User: I have a nanobody of 114 residues and its target, an HEPN domain-containing protein from Bacteroidota. Residues are numbered straight along each chain, not by an antibody scheme.
Target sequence: MTILEHIHWWKEDALRSWETAVFNKDGKQYVFSLFAFHLTIEKLLKAIWIKDNNAEYPPRTHDLTILYNQTDLDLPNGWYDYLGTINEWNIEGRYPDYKLKIYKRASAEYLGEHFIKLTALKDLLISKIDS
Starting nanobody: QVQLVESGGGLVQAGGSLRLSCAASGSISKFDAMGWYRQAPGKQRELVAAISGSGTISYADSVKGRFTLSRDNAKNTVYLQMNSLKPEDTAVYYCNVFSDYEYWGQGTQVTVSS

Co-folded model of the target and the binder:
């Protein structure tokens, strides 16, 4: 695959994760929705990483701040801090007490509040990919 | 900084309509999310409807088919058309903008009488 084909693949895979996140939110599966929202932002940042570094293989990390810091993005501080919040939603490999914390936090209200912010961030990152 | 000016609230009979308006001034980008939340007495604030800069709209299930959100990017203004109003729609409605920070309007009262 070319660099451009890699960028496109990561962008399209992010959009599939977005659809999964919305489906789970609407189905009241809030923990899985948050996990899929994290995957969405991760994949968008990987697409931007490939574009900014002109390289095929982004780092194998799930940490959004690590990915962001290796891009040419210059997000306002509030958006950068928000990446840290989204990082908390990746429960893969976490101990049960951490997962329980996320289960207690993940509610219809929590998802409703974050969905507006996530939509704005997704659209912003897509605009950087497509520019 | 962002300033929000809300208008259009009031008292209406059940089955009636109202149109809320929120004009944002200051540093607004085309990617900023705008929308409406509401809070009834003794209840938590809830999302009503939100729109992204690209025009993607999300509605709370309780208002789908009755409320319509639209955005005028040239004026940085969102409109909430509320039709078929019910007493349970009675709340303070807050305009919300998410940009470099999260901004809230002062709130406008909507009261739906039976």
């Amino acid at each position: 695959m070319t660099i451009l084909e890699h960028i496109h693949w990561w962008k399209e895979d992010a959009l599939r994760s977005w659809e999964t996140a919305v489906f789970n939110k609407d189905g009241k599966q809030y923990v899985f929705s948050l996990f899929a929202f994290h995957l969405t932002i991760e994949k968008l940042l990987k697409a931007i990483w490939i574009k900014d570094n002109n390289a095929e293989y982004p780092p194998r990390t799930h940490d959004l701040t690590i990915l962001y810091n290796q891009t040419d993005l210059d997000l306002p501080n509030g958006w950068y801090d928000y990446l840290g919040t989204i990082n908390e939603w990746n429960i893969e490999g976490r101990y049960p007490d951490y997962k329980l914390k996320i289960y207690k936090r993940a509610s219809a209200e929590y998802l409703g509040e974050h969905f507006i912010k996530l939509t704005a961030l997704k659209d912003l990152l897509i605009s950087k990919i497509d520019s | 900084q962002v300033q929000l000016v809300e208008s259009g609230g009031g008292l209406v009979q059940a089955g009636g309509s109202l149109r809320l308006s929120c004009a944002a001034s200051g540093s607004i980008s085309k990617f900023d999310a705008m929308g409406w939340y509401r809070q009834a007495p003794g209840k938590q604030r809830e999302l009503v409807a939100a729109i992204s800069g690209s025009g993607t709209i999300s509605y709370a299930d309780s208002v789908k088919g009755r409320f319509t959100l639209s955005r005028d990017n040239a004026k940085n203004t969102v409109y909430l058309q509320m039709n078929s109003l019910k007493p349970e729609d009675t709340a303070v409605y807050y305009c919300n903008v998410f940009s470099d920070y999260e901004y809230w309007g002062q709130g406008t009262q909507v009261t739906v009488s039976s």
How does the starting design sit on the target?

Expert: It lies across a mostly helical face. In CDR1, the binder's Phe31 rests against the target's Leu124 and Ser127. In CDR2, Ser52 and Ser54 hydrogen-bond to Asp123, Ala50 touches Ile116, and Ser58 meets Phe115. In CDR3, Phe98 covers Trp79 and Lys117, while Glu102 forms a salt bridge with Lys117. From the framework, Tyr37 and Leu47 reach Ile116 and Gln44 reaches Glu109. All structures and binding effects discussed here are computed predictions, not experimental findings.

User: Take F31Y in CDR1 together with D100T in CDR3. Does this pair hurt the binder's binding?

Expert: Yes, it is predicted to hurt binding, so the starting design remains the best design so far. Before the change, Phe31 sits against Leu124 and Ser127, and Asp100 only grazes Pro76 and Gly78. The mutant has no reliably modelled placement, so there are no new contacts to explain the drop. Tyr31 adds a polar hydroxyl beside greasy Leu124, which may contribute, but D100T could matter as well.

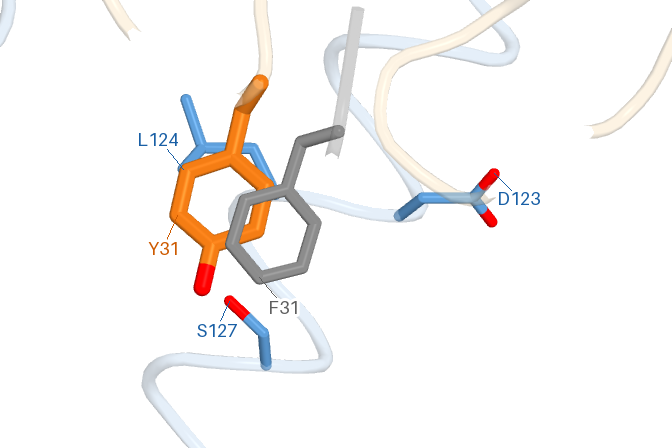
F31Y beside target residues Asp123, Leu124 and Ser127, with the old side chain in gray, the new one in orange and the target in blue. These views use one predicted model apiece and draw its polar contacts as dashes; the text counts only contacts that most of the models share.

User: Next, A33I in CDR1 with S52T in CDR2. Will the target be bound less tightly after these substitutions?

Expert: No, more tightly, according to the model, and both substitutions carry forward. Ala33 makes only slight contact with Ile116 and Ala120, whereas Ile33 presses against Trp79, Ile116, Lys117 and Ala120. Thr52 gives up Ser52's hydrogen bond to Asp123 and leans on Ile116 and Ala120 instead. Phe31 also gains contact with Asp123, and the backbones of Asp100 and the target's Gly78 now hydrogen-bond. The likely reason is that the added hydrocarbon surface outweighs the lost hydrogen bond, though the pair isn't separated.

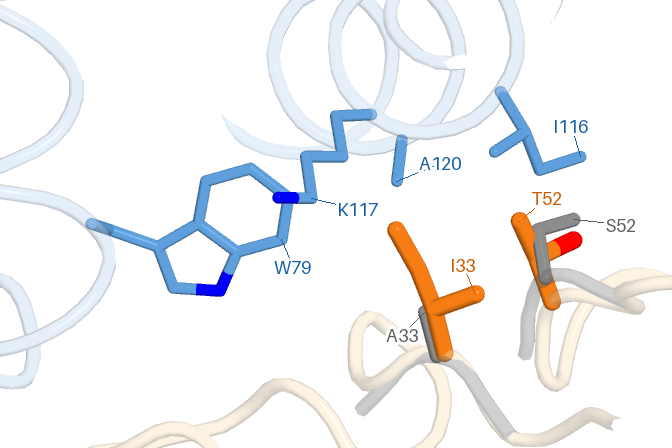
A33I and S52T near target residues Trp79, Ile116, Lys117 and Ala120, with the old binder laid onto the new pose.

User: What about A50W in CDR2 with F98V in CDR3? Is the effect on affinity positive, negative or null?

Expert: Negative, and the predicted loss is large; the best design so far is unchanged. Ala50 fits against Ile116, and Phe98 covers Gly78, Trp79 and Lys117. With Trp50 and Val98, the model finds no dependable placement. Size is a plausible cause: Trp is far bulkier than Ala, and Val is smaller than Phe and has no ring. Which substitution does more harm can't be told.

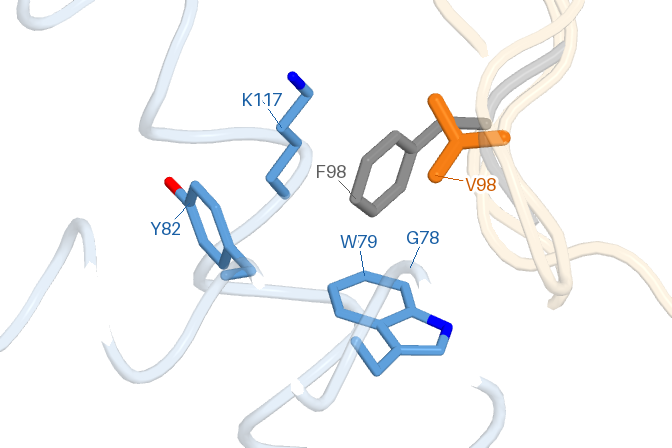
F98V near target residues Gly78, Trp79, Tyr82 and Lys117, with the variant laid onto the earlier design's pose.

User: Would F31M in CDR1 with S99N in CDR3 strengthen how the binder grips the target?

Expert: No, it is predicted to weaken the grip, and neither substitution is kept. Phe31 touches Asp123 and Leu124; Met31 keeps Leu124 but swaps Asp123 for Trp79. Ser99 lightly meets Pro76, Gly78 and Trp79, and Asn99 does much the same without Pro76. These shifts are small, and the contacts don't clearly explain the loss.

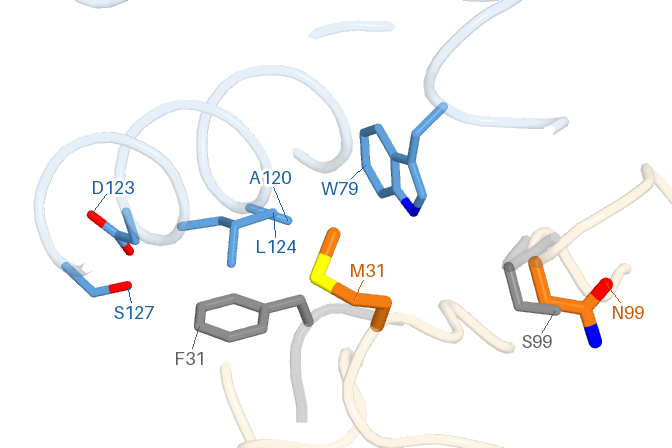
F31M and S99N near target residues Trp79, Ala120, Asp123, Leu124 and Ser127.

User: Now S54R in CDR2, with F98N and S99T in CDR3. Determine whether binding rises.

Expert: No, it is predicted to fall, and by a wide margin, so the best design so far stays. Ser54 sits at the edge of Asp123, where an arginine's positive charge might look attractive on paper. Phe98 covers Gly78, Trp79 and Lys117, and Ser99 brushes the same region. The mutant's pose is too uncertain to read new contacts from. Putting polar Asn98 where an aromatic ring met Trp79 is a likely problem, but three substitutions arrive together.

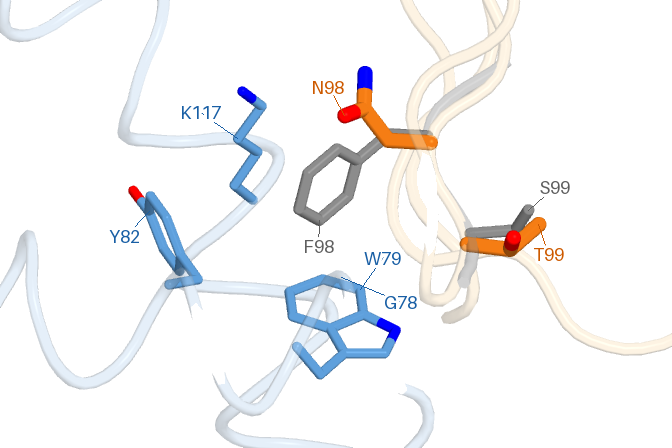
F98N and S99T near target residues Gly78, Trp79, Tyr82 and Lys117, with the variant laid onto the earlier design's pose.

User: Staying in CDR2, does S54L with T56S hurt the binder's binding?

Expert: No, it is predicted to help, and both substitutions join the best design so far. The contacts don't show why. Leu54 touches Asp123 as lightly as Ser54 did. Thr56 rested firmly on Ile116 and Thr119, while Ser56 only skims those two and Asp123. The gain belongs to the pair, with no visible new contact to credit.

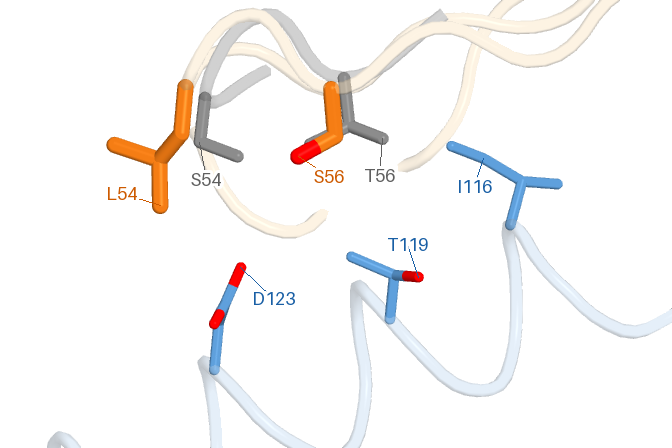
S54L and T56S near target residues Ile116, Thr119 and Asp123.

User: Will the target be bound less tightly after I33L in CDR1 with L54S in CDR2?

Expert: Yes, far less tightly in the predictions, so Ile33 and Leu54 stay. Ile33 touches Trp79, Ile116, Lys117 and Ala120, while Leu54 only skirts Asp123. The mutant has no trustworthy pose. Leucine matches isoleucine in size and greasiness but not in shape, so fit at position 33 may be the issue. The return to Ser54 could also contribute.

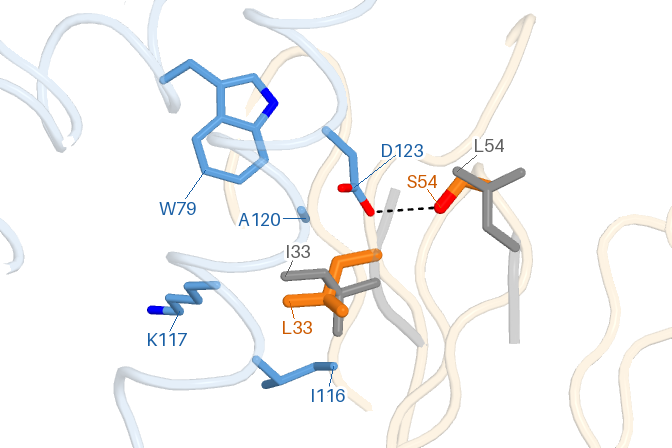
I33L and L54S near target residues Trp79, Ile116, Lys117, Ala120 and Asp123.

User: Consider F31Y in CDR1 with F98Y and S99Q in CDR3. Is the effect on affinity positive, negative or null?

Expert: Negative, by prediction, and the best design so far is kept. Yet the contacts look richer. Phe31 met Asp123, Leu124 and Ser127; Tyr31 meets Leu75, Pro76, Trp79 and Leu124, and its backbone hydrogen-bonds to Trp79. Tyr98 keeps Trp79 and Lys117 but leaves Gly78, and Gln99 has no lasting contact. Elsewhere, Leu54 reaches Leu124, Ser56 hydrogen-bonds to Asp123, and Asp100 bonds to Gly78's backbone through its side chain instead of its own backbone. The contacts don't account for the loss, a reminder that more of them need not mean stronger predicted binding.

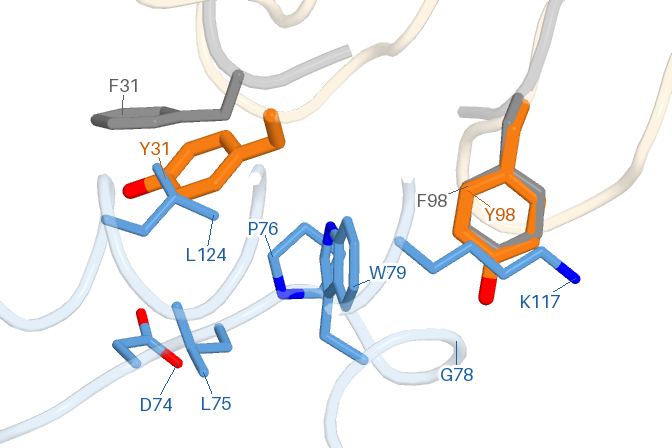
F31Y and F98Y near target residues Asp74, Leu75, Pro76, Gly78, Trp79, Lys117 and Leu124, with the old binder laid onto the new pose.

User: Would T52Y and L54G in CDR2, with Y101V in CDR3, strengthen how the binder grips the target?

Expert: No, the grip is predicted to weaken greatly, and all three are dropped. Thr52 rests on Ile116, Leu54 lies at the edge of Asp123, and Tyr101 just meets Asn77. The mutant can't be placed with confidence. Tyr52 may be too large for the spot Thr52 fills, but the trio doesn't isolate it from the other two changes.

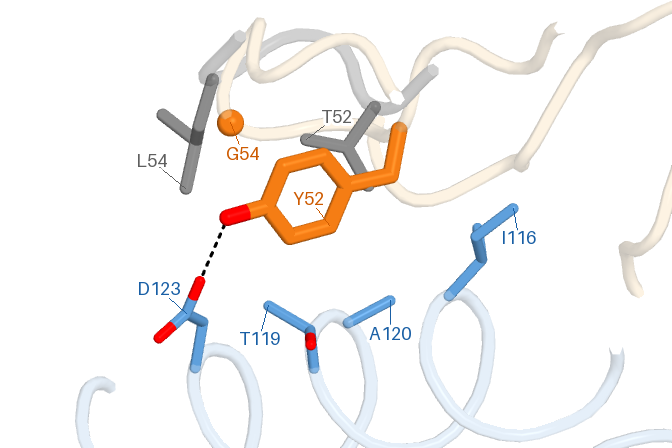
T52Y and L54G near target residues Ile116, Thr119, Ala120 and Asp123.

User: Take I33A in CDR1 with T52S and S58G in CDR2. Determine whether binding rises.

Expert: No, it is predicted to fall sharply, and the best design so far is unchanged. Ile33 covers Trp79, Ile116, Lys117 and Ala120, and both Thr52 and Ser58 lean on Ile116. No reliable pose emerges for the mutant. All three substitutions trim side chains, so together they probably thin the packing around Ile116. That doesn't show that any one of them is harmful alone.

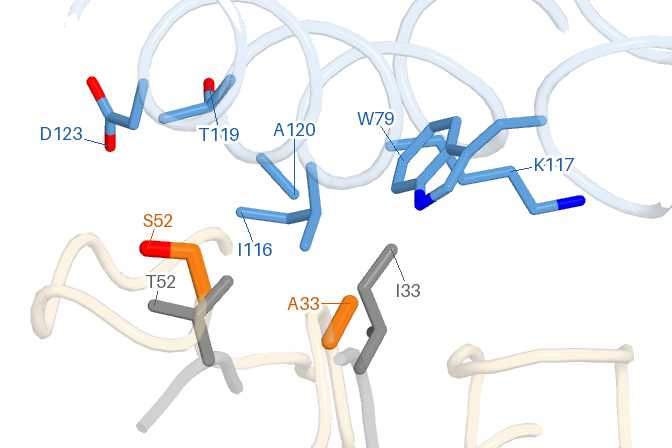
I33A and T52S near target residues Trp79, Ile116, Lys117, Thr119, Ala120 and Asp123.

User: Now I33A in CDR1, S56T in CDR2 and F98W in CDR3. Does this combination hurt the binder's binding?

Expert: No, it is predicted to help, and the best design so far now carries Ala33, Thr56 and Trp98. Ala33 keeps only Ile116 of Ile33's four contacts. Thr56 rests on Thr119 and hydrogen-bonds to Asp123, where Ser56 made only light contact. Trp98 covers Gly78, Trp79 and Lys117, as Phe98 did. The binder also shifts: Asp32 packs against and hydrogen-bonds to Trp79, and Tyr37 hydrogen-bonds to Gly112's backbone, while Phe31 leaves Asp123 and Leu124 and Ser58 loses its firm hold on Ile116. Trp98's larger aromatic surface may help, but the gain is shared by three substitutions.

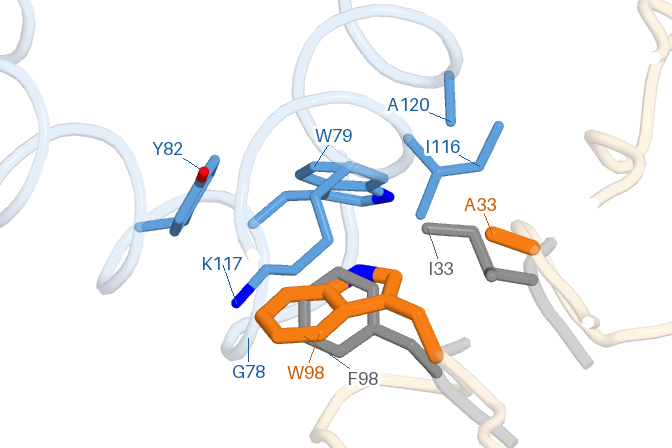
I33A and F98W near target residues Gly78, Trp79, Tyr82, Ile116, Lys117 and Ala120.

User: Will the target be bound less tightly after A33L in CDR1 with L54F in CDR2?

Expert: Yes, much less tightly, the model predicts, so Ala33 and Leu54 remain. The new side chains do gain contacts: Leu33 adds Lys117 to Ile116, and Phe54 adds Ser127 to Asp123 and Leu124. Leu47 also meets Ile116. However, Tyr37 loses its hydrogen bond to Gly112's backbone, and Thr52 loses both Thr119 and its hydrogen bond to Asp123. The extra bulk probably disturbs these neighbors, though its source could be either position.

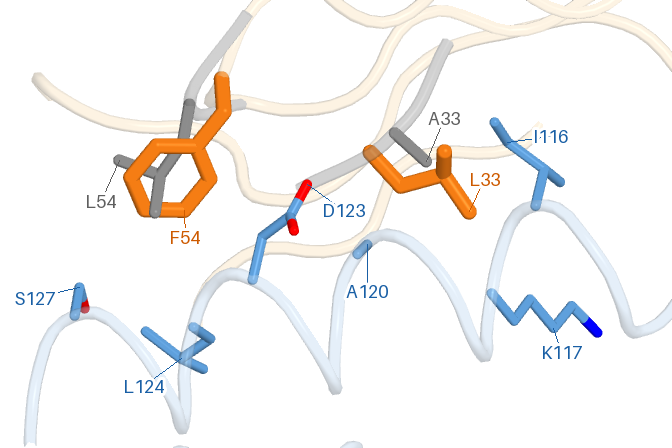
A33L and L54F near target residues Ile116, Lys117, Ala120, Asp123, Leu124 and Ser127.

User: And L54N in CDR2 with D100G in CDR3: is the effect on affinity positive, negative or null?

Expert: Negative, in the predictions, and the best design so far stands. Asn54 gains a hydrogen bond to Asp123 but loses Leu124. Asp100 touches Pro76, and its side chain hydrogen-bonds to the backbones of Asn77 and Gly78; Gly100 keeps only a backbone-to-backbone bond with Gly78. Tyr101 picks up Pro76, but Tyr37 lets go of Gly112 and Glu113, and Gln44 of Glu109. Glycine has no side chain to replace Asp100's bonds, a likely part of the loss, with L54N's share unknown.

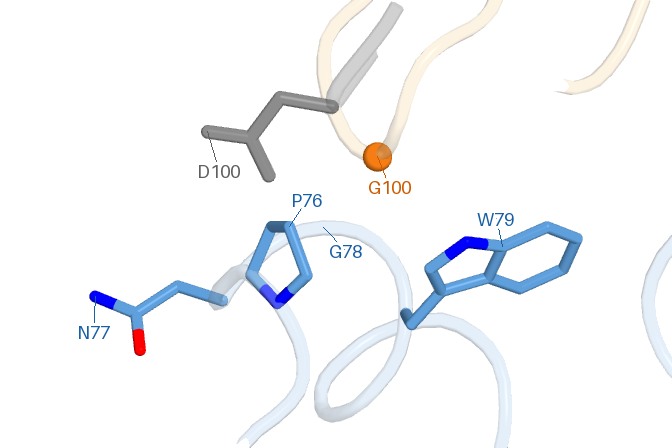
D100G near target residues Pro76, Asn77, Gly78 and Trp79.

User: Would F31I in CDR1 with S58T in CDR2 strengthen how the binder grips the target?

Expert: Yes, it is predicted to strengthen binding, and both substitutions carry forward. Since the binder shifted, Phe31 has had no steady contact with the target, and Ile31 has none either. The visible change is at position 58: Ser58 lightly touches Phe115 and Ile116, while Thr58 packs firmly against both. Threonine's extra methyl group suits these greasy neighbors, which probably helps, although F31I may also contribute in a way the contacts don't show.

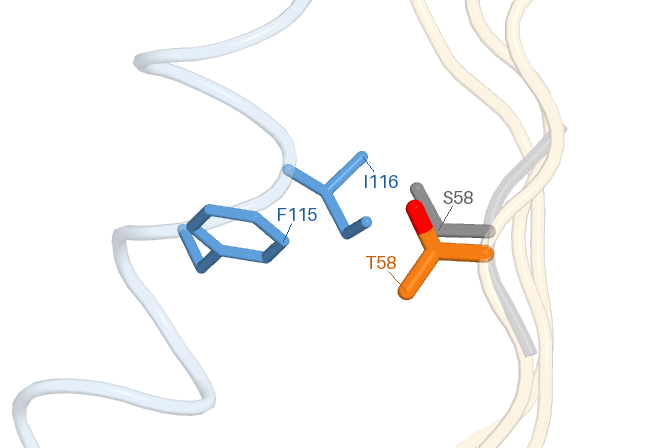
S58T near target residues Phe115 and Ile116.

User: What about L54I in CDR2 with D100S in CDR3? Determine whether binding rises.

Expert: No, it is predicted to fall by a large margin, and neither substitution is kept. Ile54 holds Asp123 but loses Leu124. Ser100 only skims Pro76, Gly78 and Trp79, without Asp100's hydrogen bonds to the backbones of Asn77 and Gly78. Arg45's backbone bond to Glu109 and Tyr101's bond to Asp81 also vanish, and Glu102 ends up near Glu113, which has the same charge. Serine's shorter, uncharged side chain is probably a poor stand-in for Asp100, but L54I may share the blame.

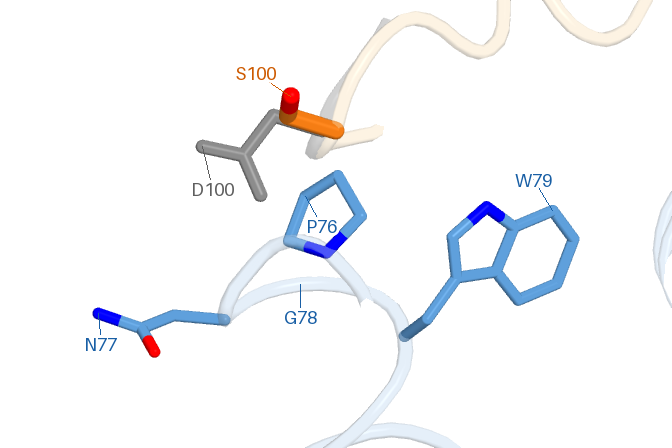
D100S near target residues Pro76, Asn77, Gly78 and Trp79.

User: Which design comes out on top, and how does it differ from the start?

Expert: The overall best is the mutant that gained F31I and S58T. Relative to the start it carries F31I, S52T, S54L, S58T and F98W; positions 33 and 56 are back to Ala and Thr. Its predicted binding is far better than the starting design's.
Best design: QVQLVESGGGLVQAGGSLRLSCAASGSISKIDAMGWYRQAPGKQRELVAAITGLGTITYADSVKGRFTLSRDNAKNTVYLQMNSLKPEDTAVYYCNVWSDYEYWGQGTQVTVSS

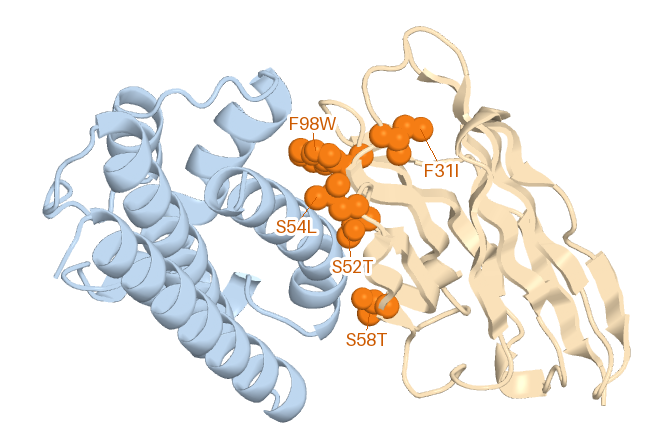
The whole final complex, with the target in pale blue, the binder in pale orange and the side chains that differ from the start as orange spheres.

User: So what does this target want from a binder?

Expert: The predictions favor a broad aromatic side chain at position 98, over Trp79, Tyr82 and Lys117. Trp98 is in the best design, while Val, Asn and Tyr all appear in weaker mutants. They also favor Asp100, whose side chain bonds to the backbones of Asn77 and Gly78; Thr, Gly and Ser there all accompany losses. Glu102 pairs its negative charge with Lys117 and is never varied, so keeping it is sensible.

In CDR2, mid-sized side chains with some greasy surface do best. Thr52 and Thr56 both touch Thr119 and hydrogen-bond to Asp123, Thr58 packs on Phe115 and Ile116, and Leu54 spans Asp123 and Leu124. Replacing Leu54 with Ser, Gly, Phe, Asn or Ile comes with a loss each time, always alongside another substitution. Ala50 sits against Ile116, and the one attempt at Trp there, paired with F98V, falls badly.

In CDR1, Asp32 holds Trp79, and small Ala33 suits the final pose. Ile33 also served in an earlier best design, but Leu33 appears only in much weaker mutants. Position 31 has no steady contact in the end, so its preference for Ile is a tentative lesson. The framework helps too, through Tyr37 at Gly112 and Glu113, Gln44 and Arg45 at Glu109, and Leu47 at Ile116.

What to avoid, then, is a small or polar residue at 98, the loss of Asp100, and oversized side chains against the Ile116 surface. Most substitutions were tried in groups, so these are leanings to test one at a time.